Designing a minibinder against a BolA family transcriptional regulator

The target is a BolA family transcriptional regulator from Acetobacteraceae, or possibly one domain of it.

Target sequence: MNNNSTRADRIREILERELAPTHLEIHDDSARHAHHASAKALGQGGETHFNVAVTSARFDGLGRIARHRLVNTLLAPEFESGLHALSLVLEAEESV

Starting binder sequence: GRRVTATAKSDSSPDLTLPFFLEIDIPELGVDVVALFRPTRVTVENGNTIVDAKVIMQDADTDVRVKSARFDVNTGRVELELED

All structures and effects on binding given here are a prediction model's estimates, presumably reasonable but not measured.

1. After F21I and D32W, the binder is predicted to show a large loss in affinity relative to the starting sequence. Binder Phe21, on the second strand, lies against Ile65, His68 and Arg69 of a target helix, while binder Asp32, on the third strand, only grazes target Arg64. The variant cannot be placed reliably on the target, so its contacts are unknown, and either replacement could be responsible. The starting design remains the parent sequence, on which the next trial is built.

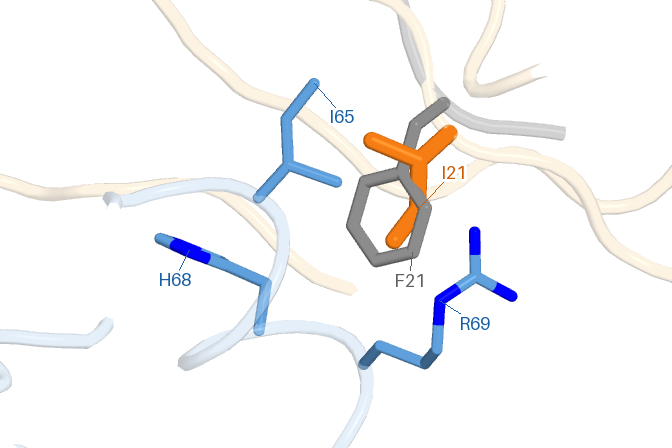
F21I beside target Ile65, His68 and Arg69, with the old side chain in gray, the new one in orange and the target's residues in blue. Each close-up shows one of several predicted models, with close polar atoms joined by dashes; the text goes by what most predictions agree on, which may be fewer bonds.

2. As far as binding the target goes, M57A with T62N is predicted to be highly detrimental. Binder Met57, on the fourth strand, nestles among target His68, Val71, Asn72, Phe79, Leu86 and Leu88, whereas binder Thr62 sits in a loop with no lasting target contact. Alanine would give up much of that packing, which makes it the likelier cause, but there is no dependable model of the bound variant to confirm this. Neither replacement is kept.

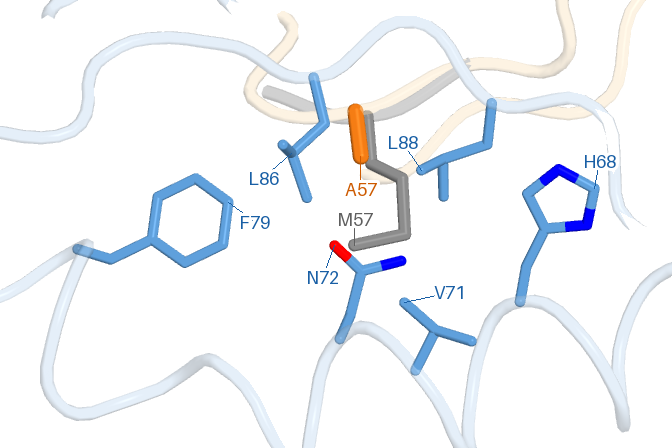
M57A with target His68, Val71, Asn72, Phe79, Leu86 and Leu88.

3. The computed verdict on F21I with I56P is reduced binding. Binder Ile21 meets the same helix residues as Phe21. On the fourth strand, Pro56 retains the backbone hydrogen bond from Ile56 to target Leu86 and adds contact with target Phe79. Binder Val34 gains target His68, but binder Met57 and Ala60 lose their packing against target Val71 and Leu88, respectively. The fourth strand may therefore sit less snugly. The parent sequence stays.

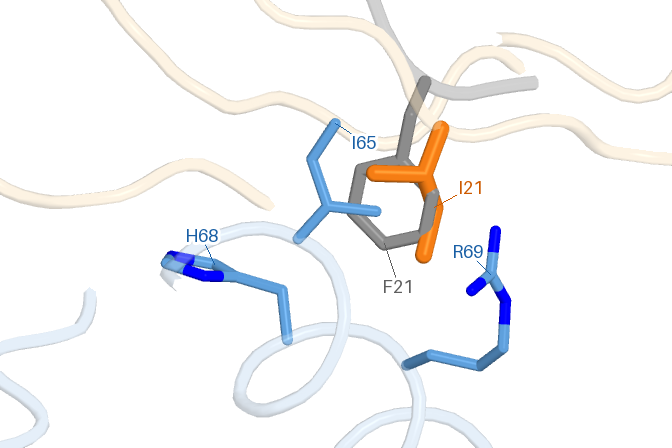
F21I with target Ile65, His68 and Arg69.

4. After M57I and D59Y, the binder is expected to lose much affinity relative to the parent sequence. Branched isoleucine takes the place of the flexible Met57, and bulky tyrosine removes the salt bridge from binder Asp59, also on the fourth strand, to target Arg64. Either shape may fit poorly, though no trustworthy bound arrangement emerges to show how. Both replacements are dropped.

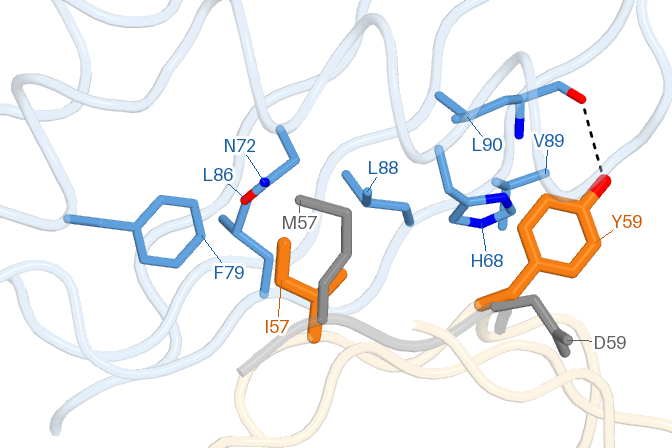
M57I and D59Y with target His68, Asn72, Phe79, Leu86, Leu88, Val89 and Leu90.

5. For modelled binding, M57L with A60P is strongly detrimental. Binder Ala60, in the loop after the fourth strand, rests on target Ser87 and Leu88 and shares a backbone hydrogen bond with the latter. Proline has no amide hydrogen and could disrupt this pairing, while leucine may not reproduce methionine's fit. The variant's placement is too uncertain to tell, and it is set aside.

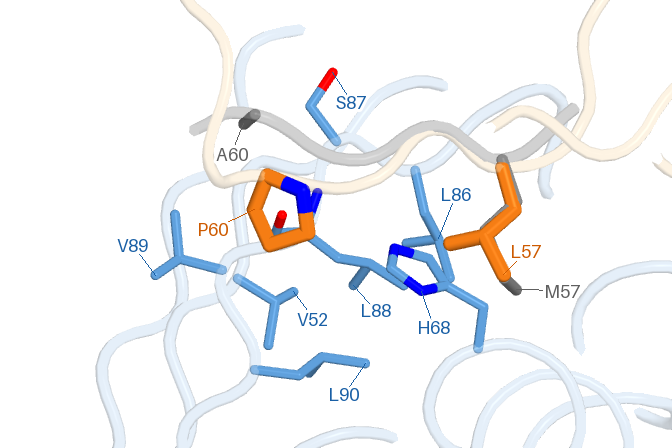
M57L and A60P, laid onto the earlier design's pose, with target Val52, His68, Leu86, Ser87, Leu88, Val89 and Leu90.

6. The predicted verdict on M57S with E83D is improved binding. Binder Ser57 trades methionine's broad packing for a hydrogen bond to target Asn72. Near the binder's C terminus, Asp83 keeps the hydrogen bond that Glu83 makes to target His33, gives up the packing there and adds a salt bridge to target Arg32. Elsewhere, binder Asp11 gains a salt bridge to target Arg69, and binder Glu23 loses one to target Arg64. The new polar contacts may outweigh the losses, though neither replacement can be credited alone. The variant becomes the parent sequence.

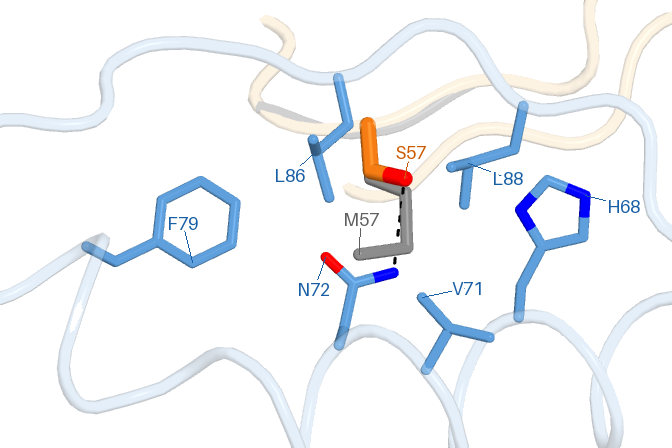
M57S with target His68, Val71, Asn72, Phe79, Leu86 and Leu88.

7. After R38G, the binder is predicted to have about the same affinity as the parent sequence. Binder Arg38, on the third strand, only brushes target Phe79. Glycine makes no persistent contact, and binder Ile56 now leans on that ring, so the arginine appears to contribute little. The replacement is not carried forward.

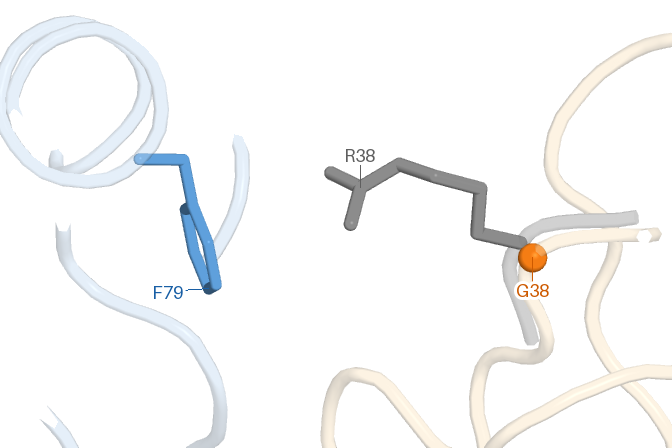
R38G with target Phe79.

8. As far as binding the target goes, F21V is computed to be very detrimental. The Phe21 ring spans target Ile65, His68 and Arg69, and with valine the binder finds no convincing position on the target. This replacement comes alone, so the loss traces to position 21, where a small branched side chain probably covers too little of the helix. Phe21 stays.

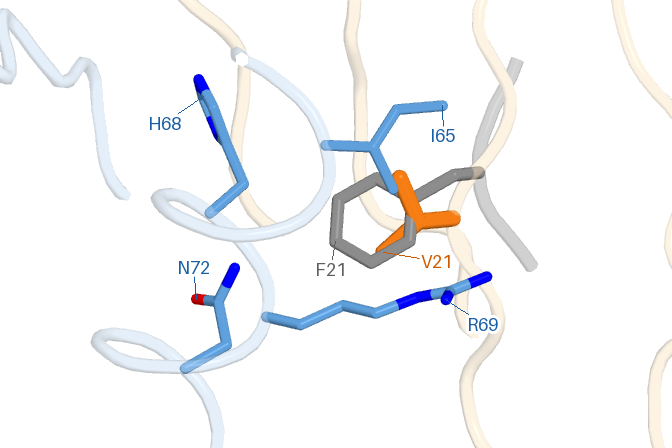
F21V with target Ile65, His68, Arg69 and Asn72.

9. The modelled verdict on I56A with S57A is greatly reduced binding. Binder Ala57 lacks the hydroxyl through which serine can bond to target Asn72. Ala56 could in principle keep the backbone bond to target Leu86, but alanine favors a strand less than isoleucine does. Both effects are plausible, and no reliable complex is available to separate them. The parent sequence is retained.

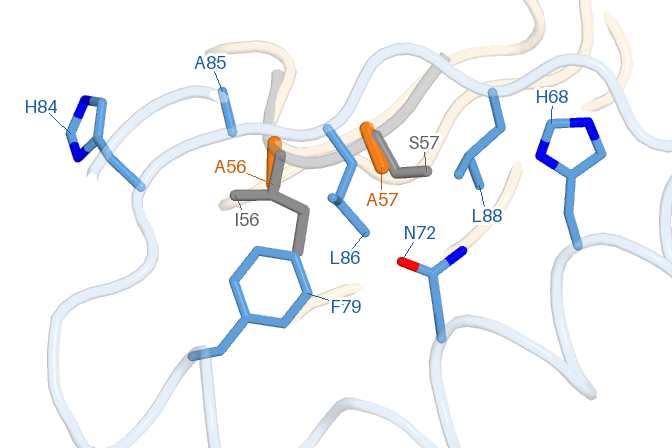
I56A and S57A with target His68, Asn72, Phe79, His84, Ala85, Leu86 and Leu88.

10. After D32G, the binder is expected to show a loss in affinity. In the current parent sequence, binder Asp32 forms a salt bridge with target Arg64, whereas glycine holds no stable contact. The missing charge pair is the simplest explanation, although glycine may also loosen the third strand. Asp32 is kept.

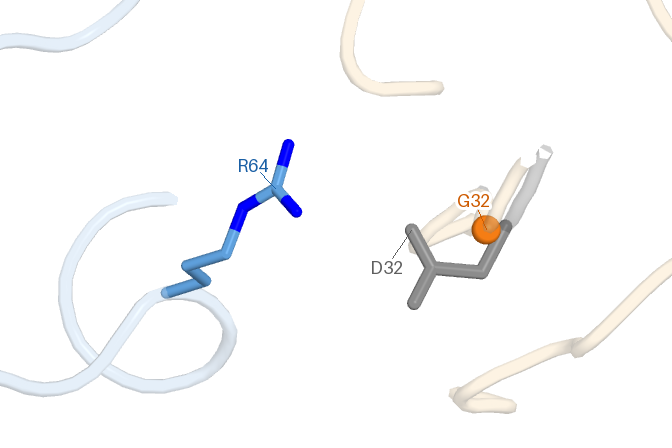
D32G with target Arg64.

11. For predicted binding, D59N is beneficial. Binder Asp59 forms a salt bridge with target Arg64, while the similarly sized, neutral asparagine only skims target Arg64, His68 and Leu88. The contacts do not explain the gain. One possibility is that, with binder Asp32 already pairing with that arginine, a second carboxylate costs more to strip of water than it returns. D59N joins the parent sequence.

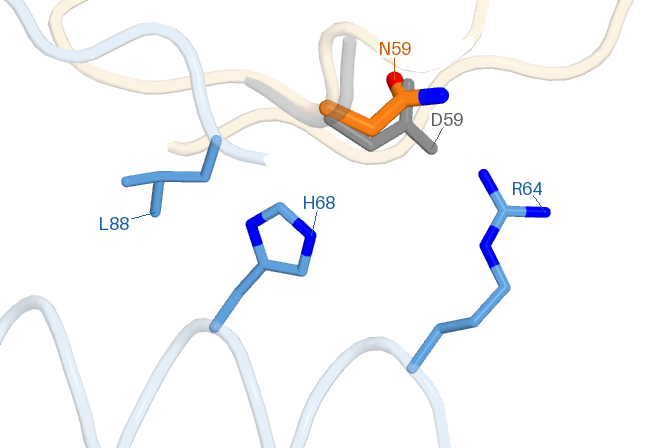
D59N with target Arg64, His68 and Leu88.

12. The computed verdict on V33W with R65L is sharply reduced binding. Binder position 33, on the third strand, hardly reaches target Arg64 as either valine or tryptophan. Binder Arg65, in a loop, lies near the like charge of target Arg32, and leucine removes that repulsion while grazing target Ser87. Binder Phe21 gains contact with target Asn72, and binder Asp32 and Asp61 make new bonds to target Arg64. However, binder Asp11 loses its salt bridge to target Arg69, and binder Ala60 its packing on target Leu88. These mixed changes do not clearly account for so large a drop. Neither replacement is kept.

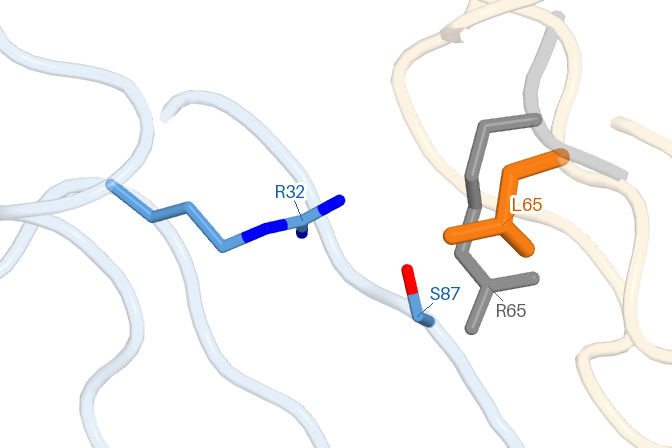
R65L with target Arg32 and Ser87.

13. After F21E and N59Y, the binder is predicted to fall far below the parent sequence in affinity. Binder Glu21 touches the same residues as Phe21 and adds hydrogen bonds to target His68, Asn72 and the Arg69 backbone, plus a salt bridge to that arginine. Binder Tyr59 replaces asparagine's light contacts with packing against target Arg64, His68 and Leu90, and hydrogen bonds to the last two. Among other shifts, binder Asp11 loses its salt bridge, and binder Glu23 and Ala60 stop packing against target Ile65 and Leu88, respectively. The added contacts may not repay the cost of burying a charge or accommodating tyrosine. The variant is discarded.

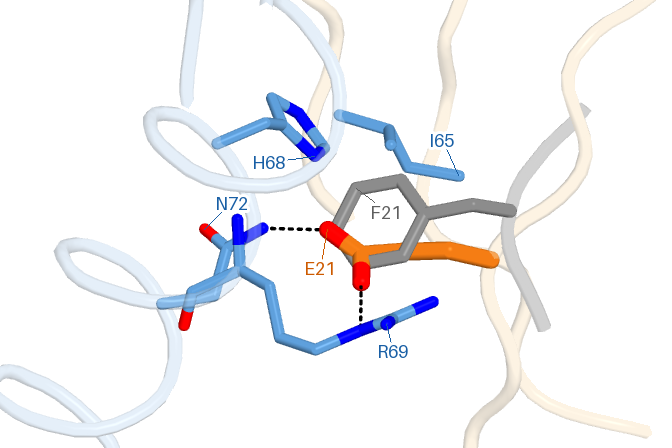
F21E with target Ile65, His68, Arg69 and Asn72.

14. As far as binding the target goes, E23I with N59S is predicted to be beneficial. Binder Ile23, on the second strand, rests against target Ile65 as Glu23 does, but a hydrocarbon side chain presumably suits that nonpolar partner better. Binder Ser59, like asparagine, makes only glancing contact with target Arg64, His68 and Leu88, and binder Ile56 gains packing on target Phe79. The share of each replacement is unknown, and both enter the parent sequence.

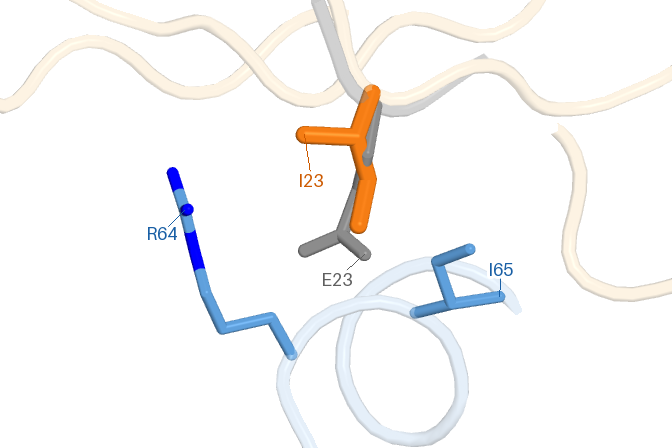
E23I with target Arg64 and Ile65.

15. The modelled verdict on D32P with D83E is much weaker binding. Binder Pro32 exchanges the salt bridge to target Arg64 for a backbone hydrogen bond, and binder Ser59 and Asp61 pick up contacts with that arginine. Binder Glu83 keeps the hydrogen bond to target His33 and adds packing. Losing the Asp32 charge is a likely contributor, as with D32G, and proline may distort the strand, but D83E cannot be excluded. The parent sequence stands.

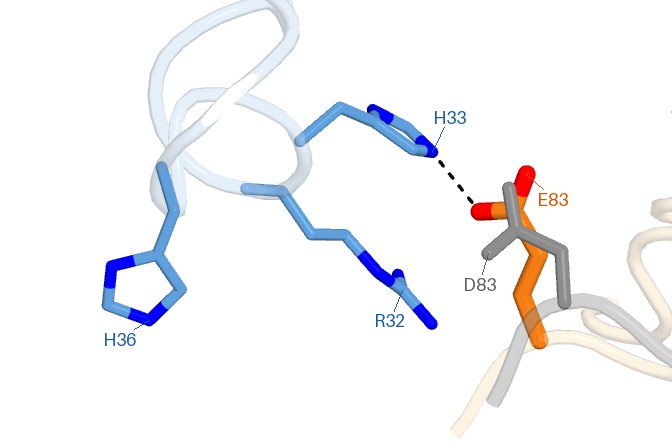
D83E with target Arg32, His33 and His36.

16. After F21V, now made in the updated parent sequence, the binder is expected to show a large loss in affinity. Binder Val21 still meets target Ile65, His68 and Arg69, so the contact partners alone do not explain the result. Valine probably buries less of their surface than the broad aromatic ring does. Phe21 is retained.

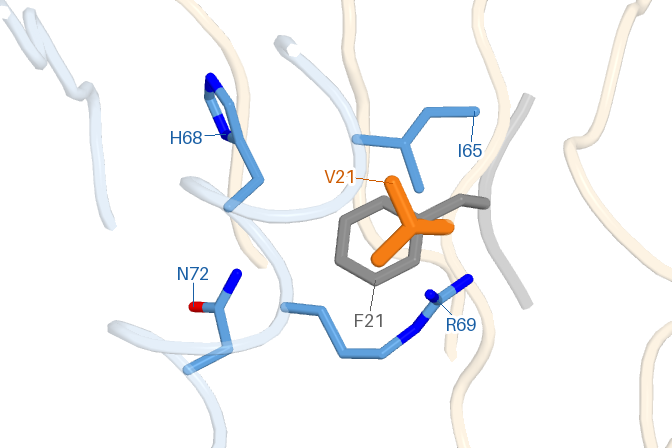
F21V with target Ile65, His68, Arg69 and Asn72.

The best design is that of trial 14. It carries E23I, M57S, D59S and E83D relative to the start and is predicted to bind far better, with a confidently modelled interface.

Final binder sequence: GRRVTATAKSDSSPDLTLPFFLIIDIPELGVDVVALFRPTRVTVENGNTIVDAKVISQSADTDVRVKSARFDVNTGRVELELDD

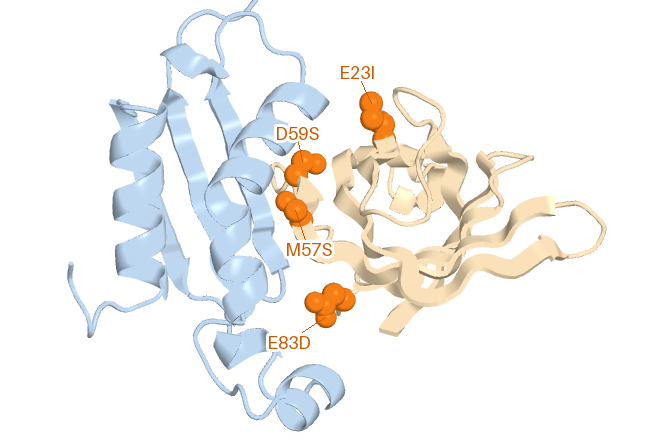
The whole final complex, with the target in pale blue, the binder in pale orange and the side chains that differ from the start as orange spheres.

The predictions favor a binder that covers the target helix with nonpolar side chains and pairs its backbone with the target strand. On the helix side, the clearest preference is for the aromatic ring of binder Phe21. It is supported by binder Ile23 on target Ile65, binder Val34 on target Arg64, Ile65 and His68, and binder Leu36 on target Asn72. On the strand side, binder Ile56, Gln58 and Ala60 make backbone hydrogen bonds with target Leu86 and Leu88, and the isoleucine also covers target Phe79.

Around this core, the predictions favor an acidic side chain at binder position 32 to meet target Arg64, and a small, neutral, polar one at 59. Binder Ser57 and Asp83, favored as a pair, supply hydrogen bonds to target Asn72 and His33, respectively.

The predictions argue directly against valine at binder position 21 and glycine at 32. Less certain, because they come only from paired replacements, are the warnings against isoleucine or glutamate at 21, proline at 32, 56 or 60, alanine at 56, alanine, isoleucine or leucine at 57, tryptophan at 32 or 33, and tyrosine at 59.